# A helical minibinder against a GFA family protein from Tateyamaria

On this GFA family protein from Tateyamaria, the binder covered a patch of β-strands, the loops beside them and a helix near the C-terminus. The surface mixed aromatic and aliphatic side chains with several glutamates. All structures and binding outcomes here were computed from models, not measured.

Target sequence: MTRYMHSPILIGCKIAGPMRSRKVTVRFWQLGRIYLLQTSQRRSAMSRSGSCICGAVKFTITEPVTETGACHCSMCRKWSGGVFMGIQVPKGGMQIEGEDNLTVYTSSEWAERAFCKTCGSSVFYRVTAPGPLNGEMHVGMGTLTDPSGIPLTGELYIDLKPDGYAFAGEGRHQMTDAEVTAMFSASPQEHP

Starting binder, 84 residues: EDESYEKFLDAVAQALRNRDLDKLEEAVEAFRRKYGPENPASKILYRMLQFAKSKNPKGFFRFAMFFLFARLAAALRKLRKKSQ

A model of the two together, with the target as the first chain:
């Protein structure tokens, strides 16, 4: 099914309001077709929810979830117990219940990591640096109730990934520690 | 002057949200024109742009760019503080 602008519009009734364009004209004959598309695409288009293990922290992501990325750096591995698979969520794109049950660890000058104080579940990474990304989050895909249908599109610090495993599939974007380091160098000839 | 600096960072973030490589390049090049290509922040932004272009010439990996841009923004603020 196309992932482009032709997502189905729910039409299955005689509508009194204005009918307009190809999206609404997906149409009367499509009740059965809409049901089948809704079954398949509803999971992809619906808001996703999740929680920590014990349920003290619950959340709903109100933005579309279209991809996940993996980070293999040592901090992410220690925090997640393996690999951190994050879902980027803009500020305001997630509702959290039980937020006072989170412990927050300031993990860098630009970010903090939140986990449940009762069960230890790593829930999200949040940007604290001032500026336009302040409040952006990376939610652990593993905390979703239903993580199905979310493609892994890239891997950070691929050279730091333990050599005993690899993700299936090909063509993902990959970035090494050296590439990240080169990006942040203000001077190529820095030496301690 | 600080207002101009924040406006460029906003333009970069918006380009990343929209997966708009042309707008990303425009924002980075505008920064480089304003502050000079030898400015440390200009060099870092230029490398970010080159990485985005090399890994995905028609778009770029959103997870990596958002994750790295937050770190980049913090680093750029730190460089500005150390300069004066």
């Amino acid at each position: 099914m196309t992932r482009y602008m032709h997502s189905p519009i729910l039409i299955g009734c005689k509508i009194a309001g204005p009918m307009r364009s190809r999206k609404v004209t997906v149409r009367f004959w499509q009740l059965g077709r809409i049901y089948l598309l809704q079954t398949s695409q509803r999971r992809s288009a619906m808001s996703r929810s999740g929680s920590c293990i014990c349920g003290a922290v619950k959340f709903t992501i109100t933005e579309p979830v279209t991809e996940t990325g993996a980070c293999h750096c040592s901090m992410c591995r220690k925090w997640s117990g393996g690999v951190f698979m994050g879902i980027q969520v803009p500020k305001g794109g997630m509702q959290i219940e039980g937020e006072d049950n989170l412990t927050v660890y300031t993990s860098s000058e630009w970010a903090e990591r939140a986990f449940c104080k009762t069960c230890g579940s790593s829930v999200f990474y949040r940007v604290t640096a001032p500026g336009p990304l302040n409040g952006e989050m990376h939610v652990g895909m593993g905390t979703l109730t239903d993580p199905s249908g979310i493609p892994l599109t890239g891997e950070l610090y691929i050279d730091l990934k333990p050599d005993g495993y690899a993700f299936a599939g090909e063509g993902r974007h990959q970035m090494t520690d050296a590439e990240v380091t080169a990006m942040f160098s203000a001077s190529p000839q820095e030496h301690p | 002057e600080d207002e101009s600096y924040e406006k460029f960072l906003d333009a970069v973030a918006q380009a990343l949200r929209n997966r708009d490589l042309d707008k990303l390049e425009e924002a980075v090049e505008a920064f480089r024109r304003k502050y000079g290509p030898e400015n440390p922040a200009s060099k870092i932004l230029y490398r970010m742009l080159q990485f985005a272009k090399s890994k995905n010439p028609k778009g770029f990996f959103r997870f990596a760019m958002f994750f790295l841009f937050a770190r980049l923004a913090a680093a750029l603020r730190k460089l500005r503080k150390k300069s004066q």

Each trial made one or more swaps in the current lead, the best design up to that point. Residues belong to the binder unless labelled as the target's.

## Helices 3 and 4

Trial 1 combined F69E and K78A in helix 4. F69 had rested against target L133, and K78 had formed a salt bridge with target E109. When introduced into this binder, the pair was predicted to impair binding severely, and no reliable bound arrangement emerged. Placing a carboxylate beside a leucine and removing a charge pair could each have been costly.

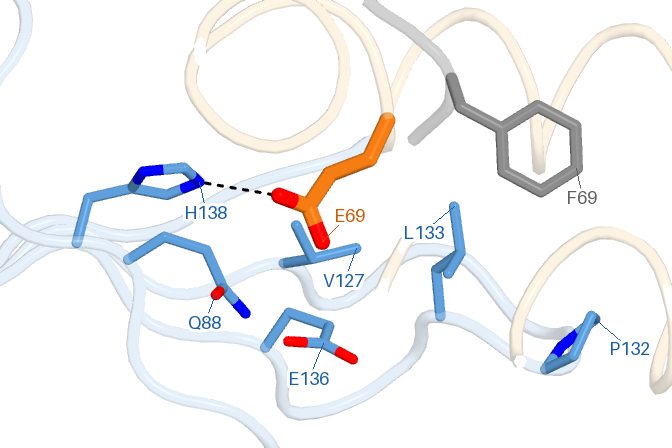
The F69E swap near target L133, P132 and V127, with the old side chain gray, the new one orange and target residues blue. Here and below, any dashes link polar atoms that lie close in one sampled model; the text goes by what most predictions agree on, which may be fewer bonds.

Trial 2 made F51L, L68A and A74L. F51 in helix 3 had lain against target M175, E179 and M183; in helix 4, L68 had met target L156, M175 and V180, and A74 had grazed target W110. Bearing these swaps, the binder was predicted to bind less strongly. L51 and A68 reached only target M183, while L74 met target E109. The smaller side chains at 51 and 68 probably left a hydrophobic patch underfilled.

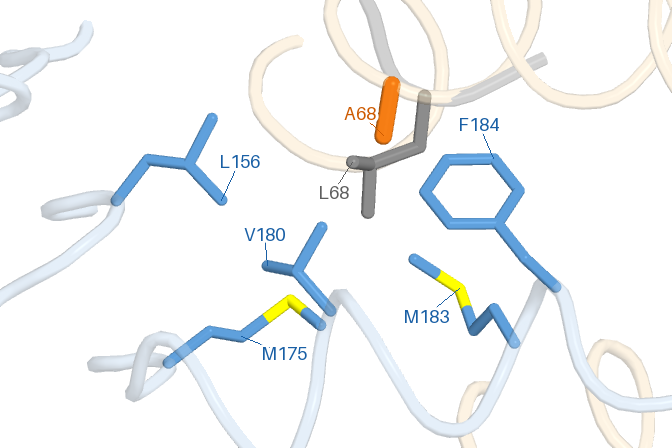
The L68A swap amid target L156, M175, V180 and M183.

## Helix 1 and the flanks of the site

Trial 3 brought together A13V, K43R and A74V. A13 in helix 1 had contacted target P132, while K43 in helix 3 and A74 had only brushed target A186 and W110, respectively. The combination improved predicted binding and became the current lead. V13 added target L133, R43 hydrogen-bonded to the backbone of target A186, and V74 lightly met target E109, W110 and A129. Extra nonpolar coverage and the new bond may have outweighed R17's lost hydrogen bond to the target P132 backbone, though no swap could be credited alone.

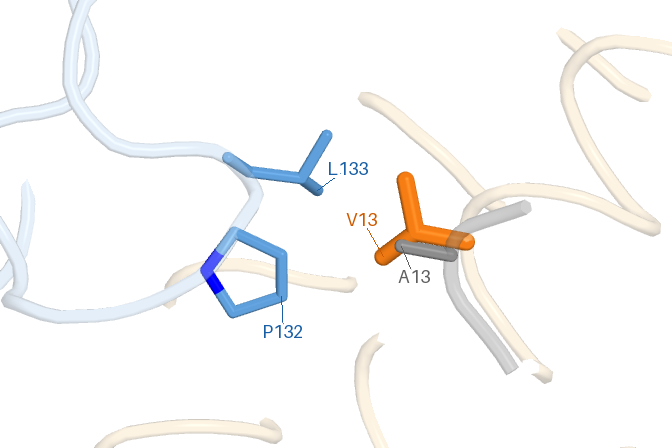
The A13V swap beside target P132 and L133.

Trial 4 paired R17H with F61W. R17 in helix 1 had formed a salt bridge with target E136, and F61, in the loop before helix 4, had touched target G154, H173 and M175. Modeling suggested that the binder lost affinity. H17 kept a hydrogen bond to target E136, W61 found no consistent partner, and K55 lost its salt bridge to target E179. Weaker charge pairing or a poorly accommodated indole could have been responsible.

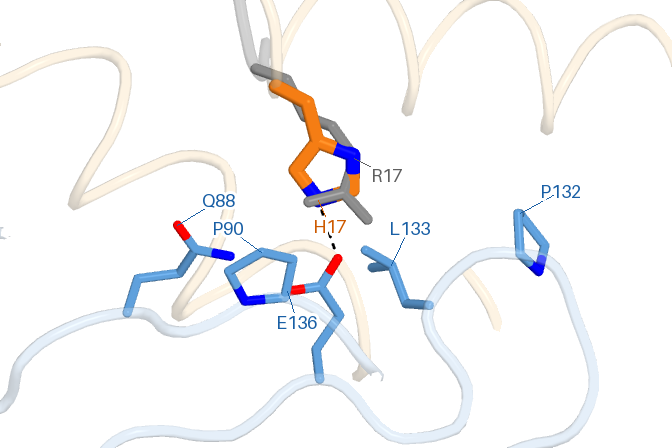
The R17H swap near target E136, P132 and L133.

Trial 5 introduced E6R and R62E. E6 in helix 1 had skimmed target G131 and P132, and R62 in helix 4 had hydrogen-bonded to target Q88. Judged against the current lead, the predicted effect was a large reduction in binding, with no dependable docking. E62 may have been repelled by nearby target E67, but the two charge reversals were not separated.

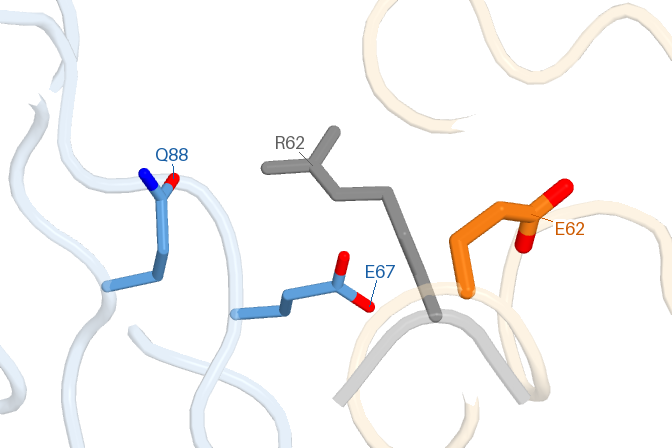
The R62E swap near target E67 and Q88.

Trial 6 combined D10S, R17E and R71H. D10 in helix 1 had lightly touched target P132, R17 had paired with target E136, and R71 in helix 4 had lain against target W110 and F184. Together, the swaps were predicted to impair binding greatly, and the complex could not be modeled with confidence. Plausibly, E17 repelled its former partner, or histidine was too short to replace arginine along the aromatic rings.

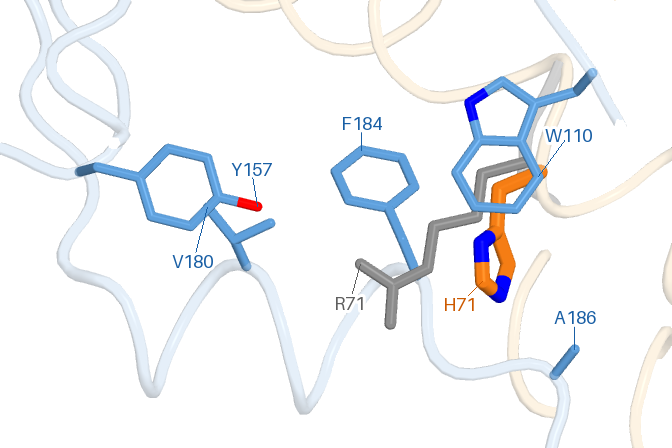
The R71H swap among target W110, Y157 and F184.

Trial 7 made R17K, R43N and K78E. R17 and K78 had formed salt bridges with target E136 and E109, and R43 had bonded to the target A186 backbone. So altered, the binder was expected to bind less strongly. K17 preserved its bridge, but N43 only grazed target A186 and P188, and E78 had no lasting contact. The losses at 43 and 78 offered the likelier explanation.

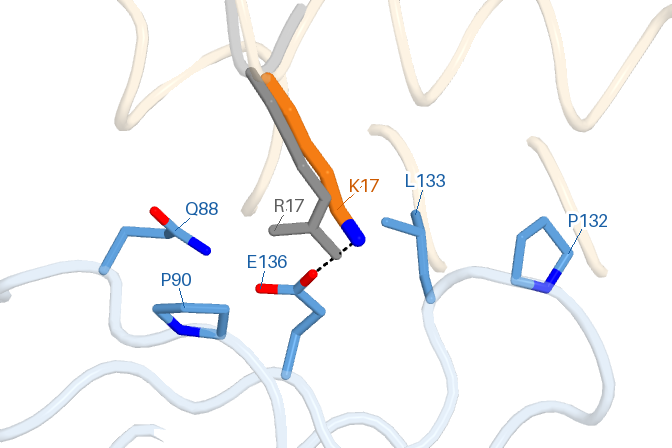
The R17K swap near target E136 and L133.

## Along the binding face of helix 4

Trial 8 tested F66T alone. The phenyl ring had rested on target Q88 and L133. The swap sharply weakened predicted binding. T66 made only a glancing contact with target H138, suggesting that a short, polar side chain could not cover the same surface.

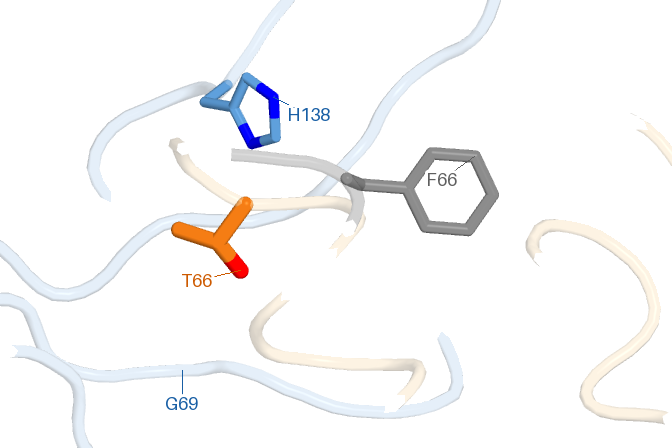
The F66T swap near target G69 and H138, with the old binder superimposed on the new pose.

Trial 9 paired L68V with R77Y. L68 had sat against target L156, M175 and V180, and R77 against target P130. Modeling suggested that the binder gained affinity, and this design became the current lead. V68 retained the leucine's partners, and Y77 covered target P130 and G131; V74 also settled against target A129, and A75 against target F184. A flat ring may have suited the proline-glycine loop, or valine may have allowed closer seating; neither swap was tested alone.

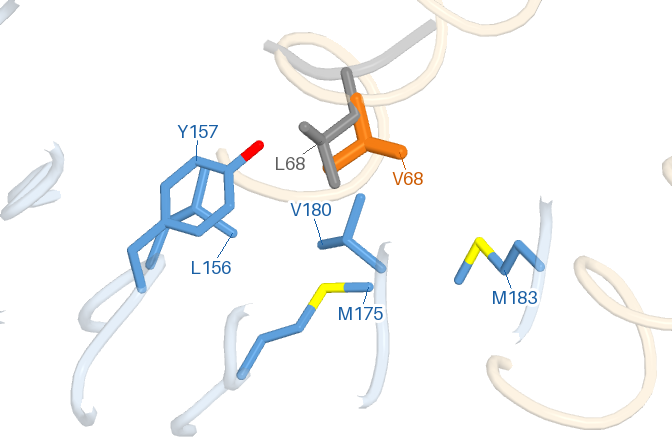
The L68V swap amid target L156, M175 and V180.

Trial 10 tested R62Q. In the current lead, R62 had formed a salt bridge with target E67. The predicted effect on binding was about neutral, and the swap was not kept. Q62 only brushed target E67 and Q88, so the bridge appeared dispensable, perhaps because exposed charge pairs gain little over contact with water.

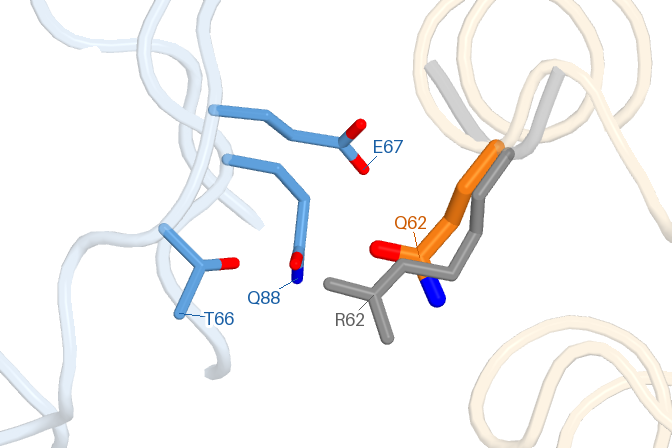
The R62Q swap near target T66, E67 and Q88.

Trial 11 combined I44L, V74G and L79E. I44 in helix 3 had grazed target M183, V74 had contacted target E109, W110 and A129, and L79 had lacked a regular partner. These swaps were predicted to impair binding severely. The binder shifted, and F63 left target G69 and A70. L44 met target F184, G74 scarcely reached target W110, and E79 remained unengaged. Glycine, which removes side-chain contact and destabilizes helices, was a plausible but unproven cause.

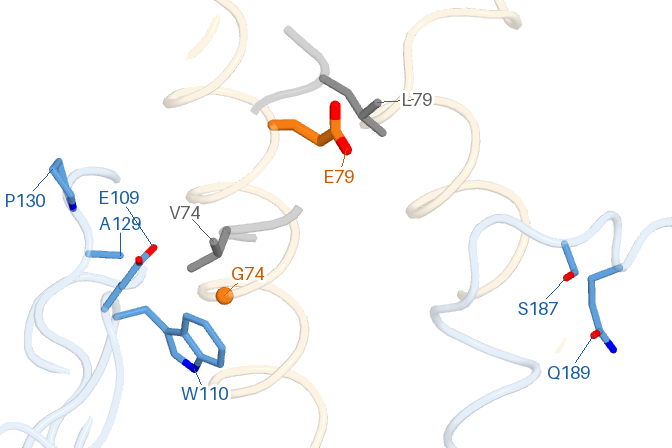
The V74G and L79E swaps, with target E109, W110, A129 and S187.

## Around target E136

Trial 12 tested R17E alone, at the arginine that had paired with target E136. Bearing this swap, the binder was predicted to bind far less strongly, and no trustworthy placement was found. Turning a salt bridge into facing negative charges was the likely reason, and this swap could by itself have accounted for trial 6.

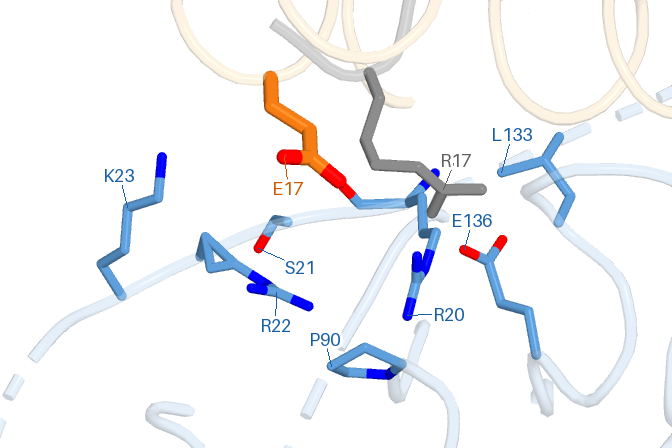
The R17E swap near target E136, P90 and L133.

Trial 13 made F66V, replacing the ring that had contacted target Q88, L133 and E136. The swap weakened predicted binding. V66 kept the same partners, so their identities did not explain the loss, but it presumably buried less surface. Its penalty was milder than that of the similarly shaped threonine, albeit in a different lead, consistent with a preference for both bulk and nonpolar character.

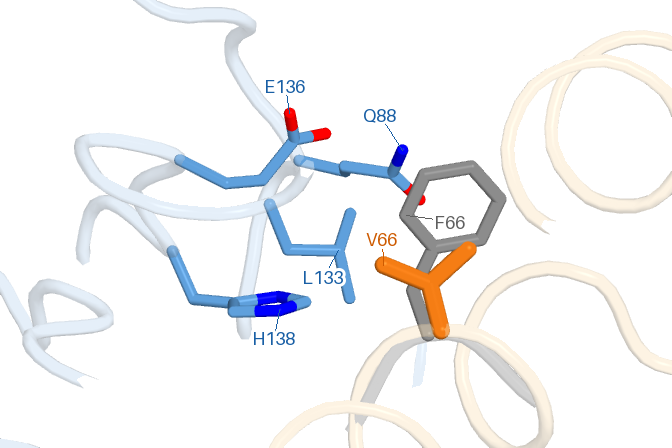
The F66V swap among target Q88, L133, E136 and H138.

## Beside the target's C-terminal strand and helix

Trial 14 tested F61S. The loop phenylalanine had lain against target G154, E155, L156 and H173. Modeling suggested that the binder gained affinity, and the variant became the current lead. S61 stayed against target H173 and hydrogen-bonded to it through the binder's backbone. A small side chain may have let the loop approach more favorably, which would also fit the tryptophan's lack of contact in trial 4.

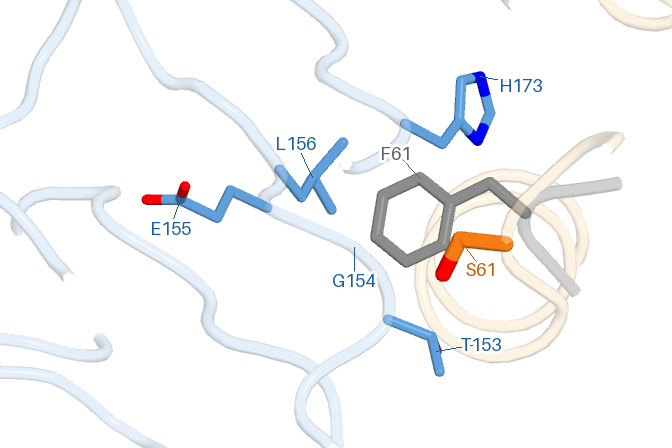
The F61S swap near target G154, L156 and H173.

Trial 15 tested I44L alone, where the isoleucine had by then come to rest on target A186. The predicted effect on binding was essentially neutral, and the swap was not kept. L44 met target F184, while L72 lost target M183 and A75 lost target F184, an apparently even trade. This pointed to V74G or L79E as the more likely source of the loss in trial 11.

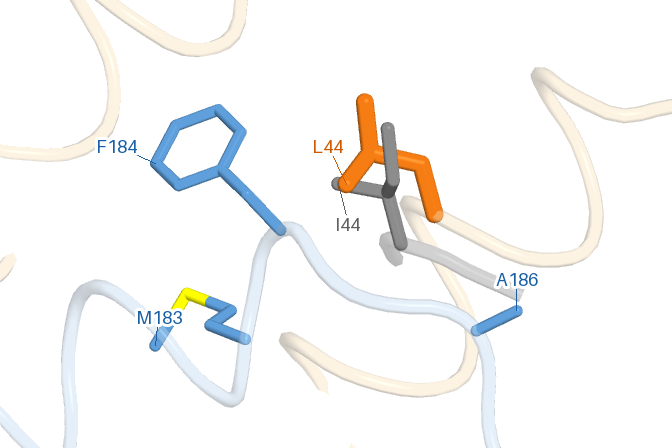
The I44L swap beside target M183, F184 and A186.

## The complete interface

The best design came from trial 14 and carried A13V, K43R, F61S, L68V, A74V and R77Y. It was predicted to bind far better than the starting binder, through a confidently modeled interface.

Final sequence: EDESYEKFLDAVVQALRNRDLDKLEEAVEAFRRKYGPENPASRILYRMLQFAKSKNPKGFSRFAMFFVFARLAVALYKLRKKSQ

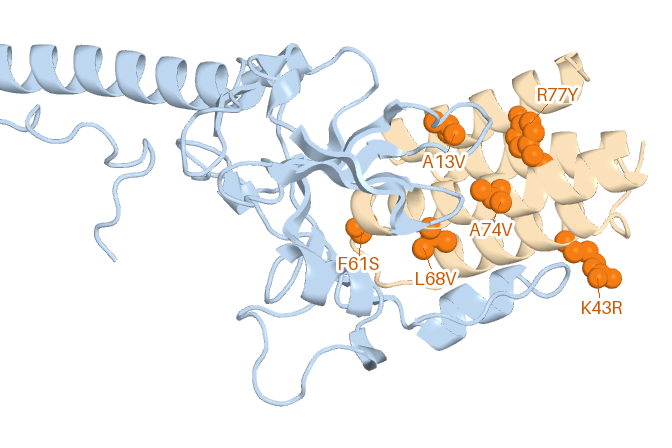
The final complex, with the target pale blue, the binder pale orange and side chains that differ from the start as orange spheres.

The predictions favored a largely nonpolar face on helix 4. F63 and F67, never varied, covered the target's strands, and position 66 preferred phenylalanine to smaller side chains. Alongside them, F69 met target L133, R71 lay against target W110 and F184, and F51 covered target M175 and M183, though these were changed only in combinations.

Around this core, the favored designs had valine at 13, 68 and 74 and tyrosine at 77 against the target's proline-rich loop, all gained in groups. Serine at 61 was favored on its own. Positive charge opposite target E136 was best supported at 17, and more tentatively at 78 opposite target E109. Position 62 tolerated glutamine, and 44 tolerated leucine.

The predictions argued most directly against glutamate at 17 and against shrinking F66. With less certainty, they also disfavored acidic side chains at 62, 69 and 78, tryptophan at 61, alanine at 68 and glycine at 74.